Designing a minibinder against a Hexamitinae peptidylprolyl isomerase

Our target was a peptidylprolyl isomerase from Hexamitinae: MPFPRNLARKAAKQPKAPTVVKTLIKASENTACPKPGQFVTVHYTGTLSTGQKFDSSRDRKEPFEFQVGVGQVIEGWDQEVLKMTIGERSKLIIPWQMAYGAEGMPPVIPARSNLTFDVELISVSDEQLQKHDHQHGEDCGCSH

The starting binder, our first template, was: SSYYFNYGGGALIPPSWFKDFSEEEIEEFVNFYMKRYKLEEKVSKEEMKKMVKEMKEKALKSQ

In silico complex, binder last:
């Protein structure tokens, strides 16, 4: 006799993947979105669920550039910045599973912290325009 | 220009995180960062703490 496959466990017991909630702050007339591997330049402000600010590029008065879609930033950013258009400003509520996870990143990010970001996408480039000059590991860039 | 802390392919950490760290908070951050990015065989804890202290000093001077 054929044994029926039990698919009910998959549908009933597996939690749905947590998702980012994106809310538009400022629309853009551009339709272009970044592609994975491109360099994006943003301004952002990050807050804990308590409302406490933990980071802001605006306080430094310098936009932040990163390579999107390659794991340089938390997963929630890598997914949602790819969906933003140039000039868009949006609020991202990122579940902890797509941020710093169950352990967080003490002492700044507690365990299981949902994070709120105000992110503005300023520009997209195929080339890195800013250098992150602070990479330790004195041998990593010195090949001859 | 702005600089972010990074080591061995670990995530970029903004300099503002370090500004108010106590010695205990530096220890806690270094322990978690090295474990999360599997850096224990690549850099000593003492060396990583030194790098974080340097970032803290730079962040304080940029105020």
């Amino acid at each position: 006799m054929p044994f029926p496959r039990n698919l009910a466990r998959k549908a009933a017991k597996q939690p749905k993947a947590p998702t980012v909630v994106k809310t538009l702050i400022k629309a853009s007339e551009n339709t272009a979105c970044p592609k994975p591997g491109q360099f994006v330049t943003v301004h952002y402000t990050g807050t804990l669920s308590t409302g406490q600010k933990f980071d802001s590029s605006r306080d430094r008065k310098e936009p932040f550039e990163f390579q999107v879609g390659v794991g340089q930033v938390i997963e929630g950013w890598d997914q949602e910045v790819l969906k933003m258009t140039i000039g868009e400003r949006s609020k991202l509520i990122i579940p902890w599973q797509m941020a710093y996870g169950a352990e967080g990143m003490p002492p700044v990010i507690p365990a299981r912290s949902n994070l709120t970001f105000d992110v503005e996408l300023i520009s997209v480039s195929d080339e890195q325009l800013q250098k992150h000059d602070h990479q330790h590991g004195e041998d990593c860039g010195c090949s001859h | 220009s702005s600089y972010y802390f990074n080591y061995g392919g670990g995530a970029l950490i903004p300099p503002s995180w370090f500004k108010d760290f106590s010695e205990e908070e530096i220890e806690e951050f270094v322990n978690f960062y090295m474990k999360r990015y599997k850096l224990e065989e690549k850099v000593s804890k003492e060396e990583m703490k030194k790098m974080v202290k340097e970032m803290k000093e730079k962040a304080l001077k940029s105020q």

All structures and outcomes here were predicted by computer, and none was checked by experiment.

1. The first variant combined two binder mutations, Phe29Ser and Arg36Tyr, both in the second helix. Phe29 had rested on the target's Met105, while Arg36 had lain against target Tyr100 and hydrogen-bonded to its backbone and that of Gly104. In the prediction, the pair fell far short of the template. The binder could not be placed reliably, so the cause stayed uncertain, though losing either the ring or the hydrogen bonds could have hurt.

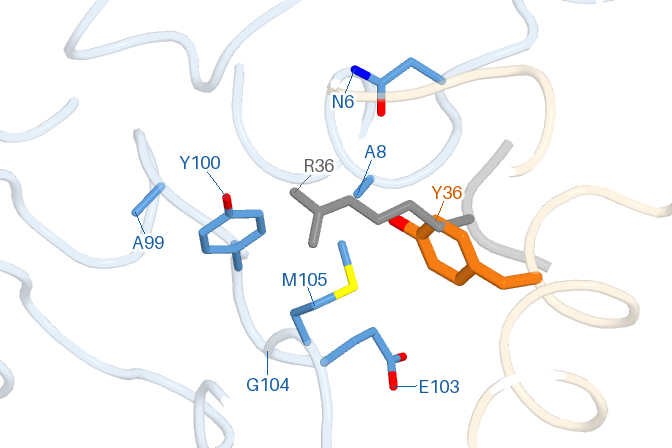
Arg36Tyr, with the old side chain gray, the new one orange, and target residues including Tyr100, Gly104 and Met105 blue. Each close-up shows one of several predicted models, with close polar atoms joined by dashes; some don't hold up in repeat predictions, and the text doesn't count them.

2. Leu12Ser changed a binder loop residue that had touched the target's Phe64 and His132. It was expected to weaken binding. No dependable bound structure emerged, but a small, polar serine was probably a poor substitute for leucine against an aromatic surface.

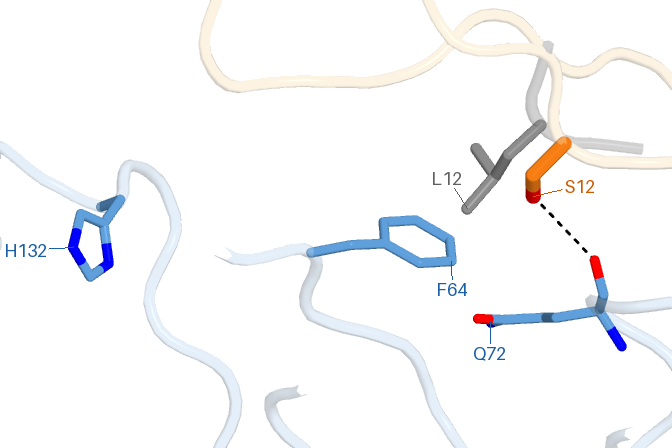
Leu12Ser, with target Phe64, Gln72 and His132.

3. Phe29Ile altered the ring resting on target Met105, and Glu54Asp a third-helix residue with no lasting target contact. For this pair, predicted binding went down sharply. The binder's placement was again uncertain. Two poor variants had now removed Phe29, casting suspicion on that change, although neither isolated it.

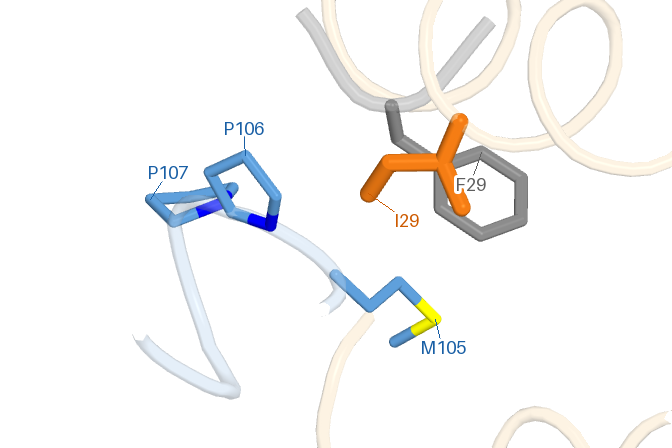
Phe29Ile, with target Met105, Pro106 and Pro107.

4. Ala11Met came with Tyr33Phe. In the binder's loop, Ala11 had only grazed target Gln72; in its second helix, Tyr33 had leaned on target Met105. With both mutations made, recognition of the target was predicted to improve, and this variant became the template. Met11 reached the target's Ile74 and Tyr100, while Phe33 stayed on Met105. The longer side chain plausibly covered surface that alanine could not, but this variant alone could not divide the credit.

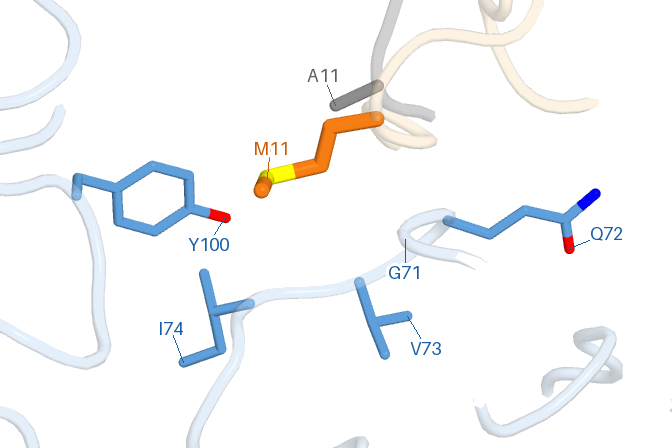
Ala11Met, with target residues including Gln72, Ile74 and Tyr100.

5. Tyr4Val changed a residue in the binder's first strand that had hydrogen-bonded to target Arg60 and touched Phe64 and His132. As modelled, it underperformed the template. Val4 merely brushed target His134; binder Ser2 also lost its hydrogen bond to target Glu62, and binder Glu28 its contact with Pro106. Valine probably lacked the reach to replace the ring.

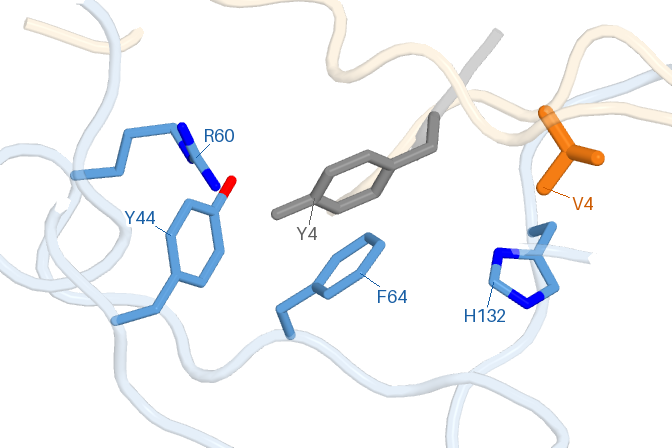
Tyr4Val, with target Tyr44, Arg60, Phe64 and His132.

6. Phe33Tyr restored the binder's original tyrosine where phenylalanine had sat against target Met105. It was expected to improve binding, and was carried forward. Tyr33 made only glancing contact with Met105, so the contacts did not explain the gain. But the new template differed from the start by Ala11Met alone, which told us that methionine had supplied the earlier improvement.

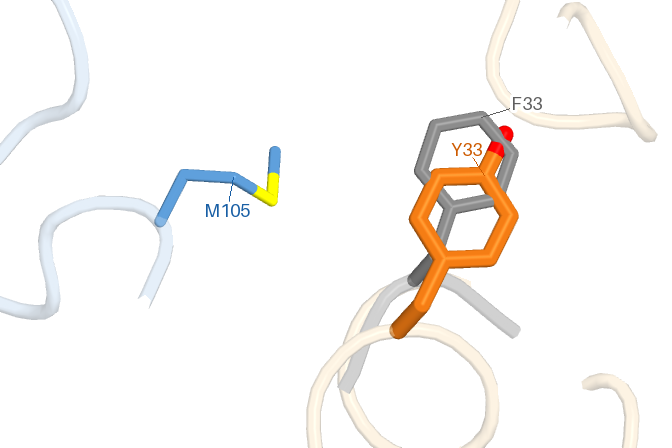
Phe33Tyr, with target Met105.

7. Next came Trp17Arg with Met51Thr. Trp17, in the binder's first helix, had nestled among target Phe54, Asp55, Tyr100, Met105, Val108 and Ile109, hydrogen-bonding to Asp55. Met51, in the third helix, had touched target Gln135 and His136. Here, computed binding went down. The binder sat differently, with Arg17 skimming target Gly71 and Gln72, and Thr51 against target Pro106. A charge probably suited that largely hydrophobic pocket poorly, though either mutation could have contributed.

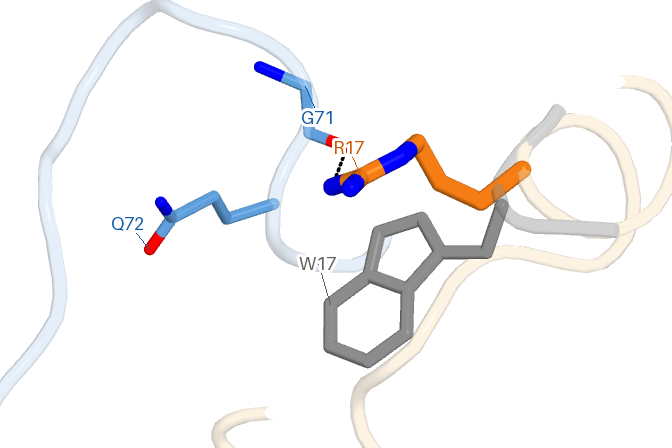
Trp17Arg, with the old binder laid onto the new pose beside target Gly71 and Gln72.

8. Tyr4Arg and Phe29Tyr changed binder rings that had contacted the target's Phe64 and Met105, respectively. With these in place, recognition was predicted to deteriorate greatly. The binder adopted a different pose, in which Arg4 found no stable partner and Tyr29 hardly reached Met105. Added polarity at two hydrophobic contacts may have been responsible, but the effects could not be separated.

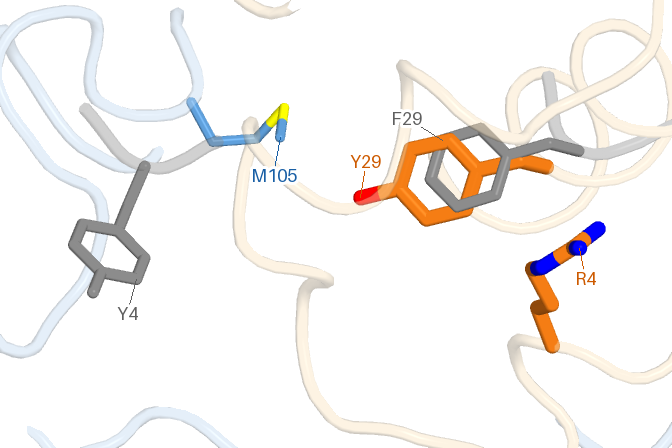
Tyr4Arg and Phe29Tyr, with the old binder laid onto the new pose and target Met105 drawn.

9. Met11Gln replaced the binder methionine that by now lay against target Gln72, Val73, Ile74 and Tyr100. In the prediction it outperformed the template, and took its place. Gln11 kept those neighbours except Tyr100. Elsewhere, binder Pro14 met target Arg60, binder Phe29 met target Pro107, and binder Arg36 gained a hydrogen bond to the target's Gly104 backbone. Glutamine offers similar reach to methionine, and its polar tip may have better suited a partly exposed site.

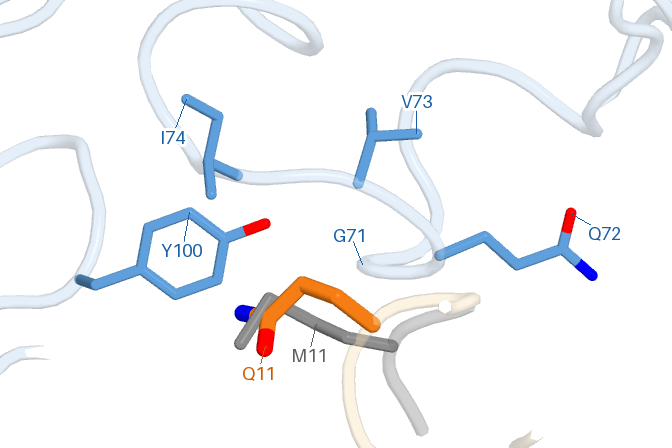
Met11Gln, with target residues including Gln72, Val73, Ile74 and Tyr100.

10. Leu12Lys changed the neighbouring leucine, which had touched target Phe64 and Gln72 and shared a backbone hydrogen bond with Gln72. It was expected to weaken binding. Lys12 kept that bond and the Phe64 contact, and even added a hydrogen bond to the target's Glu65 backbone. However, binder Ser2 and Tyr3 let go of target Asp133, with Tyr3 meeting His134 instead. The extra bond apparently did not make up for replacing a branched hydrophobic side chain.

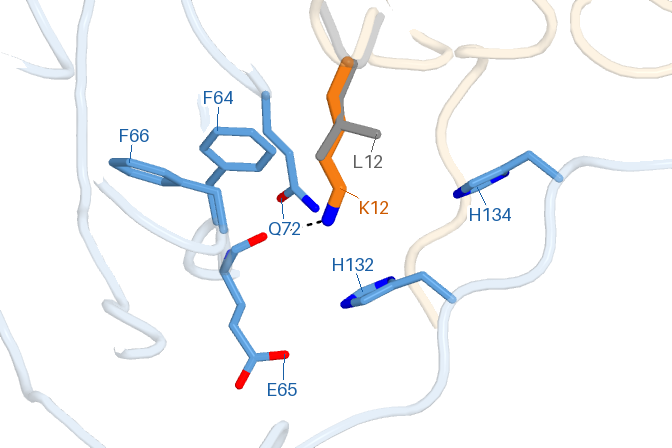
Leu12Lys, with target residues including Phe64, Glu65 and Gln72.

11. Glu25Asp shortened a residue in the binder's second helix that had rested on target Pro107. Predicted binding stayed about level, and the template was retained. Asp25 still reached Pro107, suggesting that this contact did not need the extra methylene.

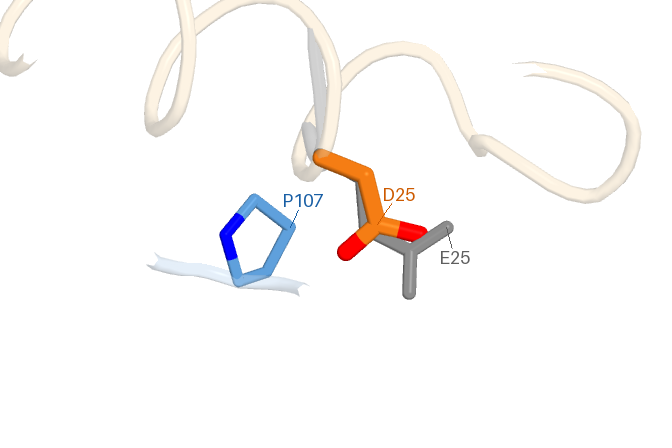
Glu25Asp, with target Pro107.

12. Phe32Ser removed a ring on the same helix that had covered the target's loop from Glu103 to Pro106. With this mutation, recognition was predicted to continue essentially unaltered, so the template stood. Ser32 still touched Met105 and Pro106. Some contacts elsewhere disappeared, while binder Tyr4 and Ser16 gained hydrogen bonds to target Arg60 and Asp55, respectively. Perhaps these compensated, or perhaps the ring had contributed little.

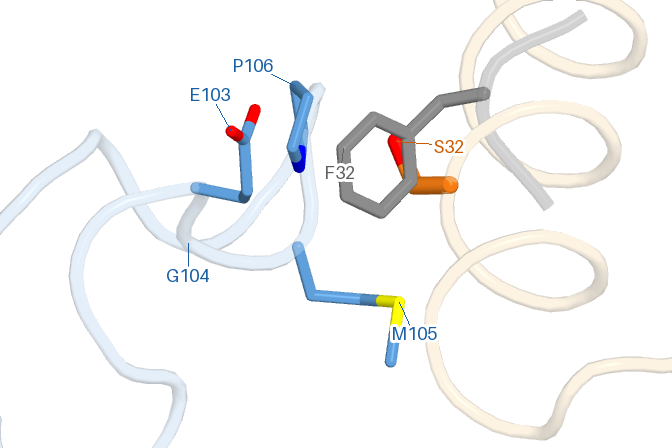
Phe32Ser, with target Glu103, Gly104, Met105 and Pro106.

13. Tyr3His was paired with Glu28Asp. Tyr3, in the binder's first strand, had lain on target Asp133, and Glu28, in its second helix, on target Pro106 and Pro107. The modelled variant trailed the template. Neither new residue held a lasting contact, and binder Ser2 lost its backbone bond to Asp133. Both replacements were smaller, so lost reach at either position was a plausible cause.

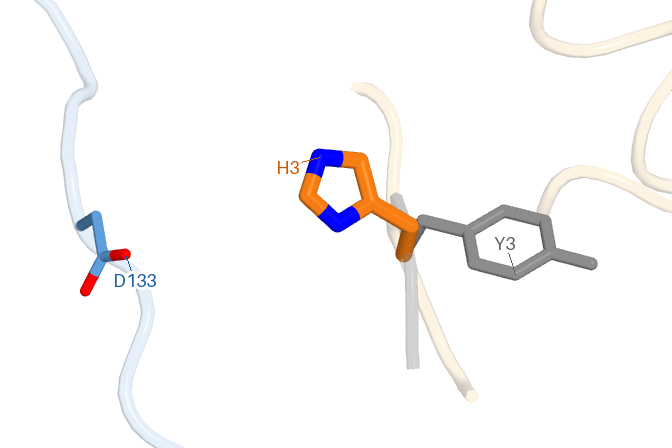
Tyr3His, with target Asp133.

14. Trp17Val changed only the binder tryptophan, which had hydrogen-bonded to target Asp55 and filled the pocket lined by Phe54, Tyr100, Met105, Val108 and Ile109. It was expected to weaken binding severely. Of those partners, Val17 touched only Asp55. Being hydrophobic was evidently not enough: the pocket seemed to need a broad ring, perhaps with its hydrogen-bond donor too.

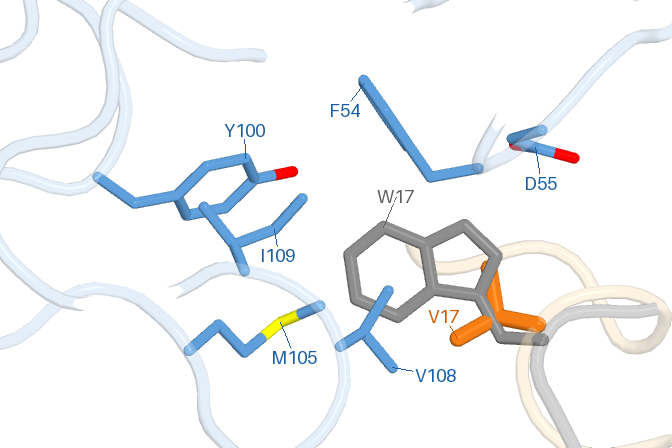
Trp17Val, with target Phe54, Asp55, Tyr100, Met105, Val108 and Ile109.

15. Lys53Arg altered a residue in the binder's third helix that had made no persistent contact with the target. Computed binding hardly moved, and the mutation was not kept. Arg53 also stayed clear of the target, so exchanging one positive side chain for another probably mattered little.

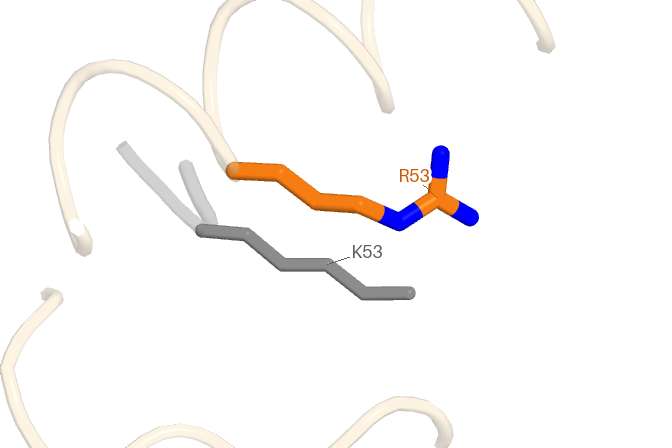
Lys53Arg, with no target residue close enough to be drawn.

16. Glu28Phe put a ring where the binder's glutamate had spanned target Pro106 and Pro107. Were it made, recognition was predicted to deteriorate. Phe28 touched only Pro106. Aromatic rings often stack well on proline, but here a flexible, polar side chain may have fitted the pair better.

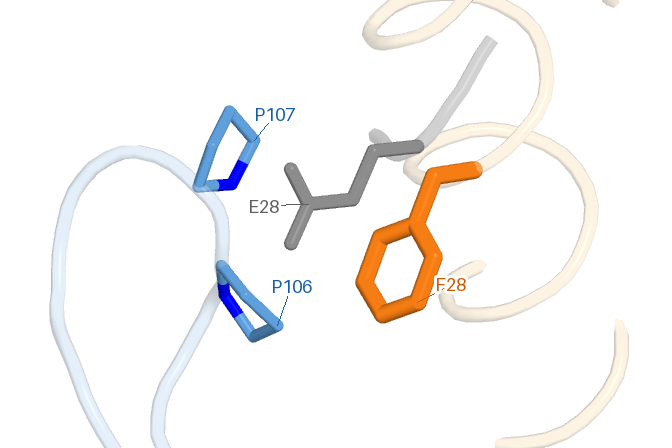
Glu28Phe, with target Pro106 and Pro107.

The best design overall was variant 9: SSYYFNYGGGQLIPPSWFKDFSEEEIEEFVNFYMKRYKLEEKVSKEEMKKMVKEMKEKALKSQ

Because position 33 had reverted, it differed from the start only by Ala11Gln. Even so, it was predicted to bind far better, with a confidently modelled interface.

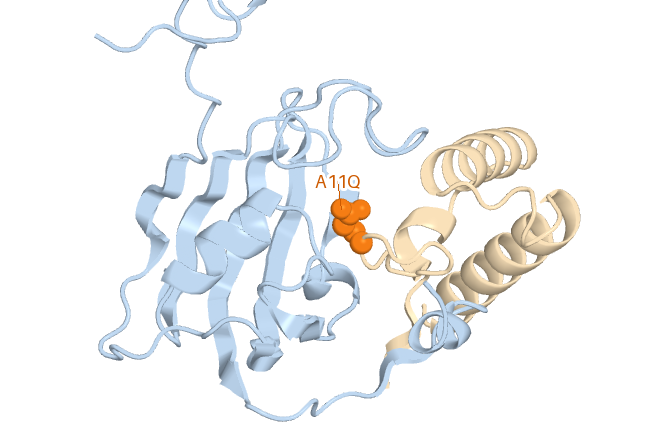
The whole final complex, with the target pale blue, the binder pale orange and the changed side chain, Gln11, as orange spheres.

So what did this target want? The predictions favored tryptophan at binder position 17, filling the hydrophobic pocket and hydrogen-bonding to target Asp55. At position 11 they favored a long side chain along target Gln72 to Ile74, with glutamine ahead of methionine and methionine ahead of alanine. Against target Phe64, they preferred the binder's hydrophobic Leu12 and aromatic Tyr4.

On the binder's second helix, they favored Glu28 beside the target's prolines and tyrosine over phenylalanine at 33. Phe29 and Arg36 also looked worth keeping, as did Tyr3 in the strand, though that evidence came only from paired mutations. Positions 25, 32 and 53 tolerated the changes tried. The predictions argued against shrinking Trp17 or Tyr4, putting a polar or charged residue at 12, and placing phenylalanine at 28.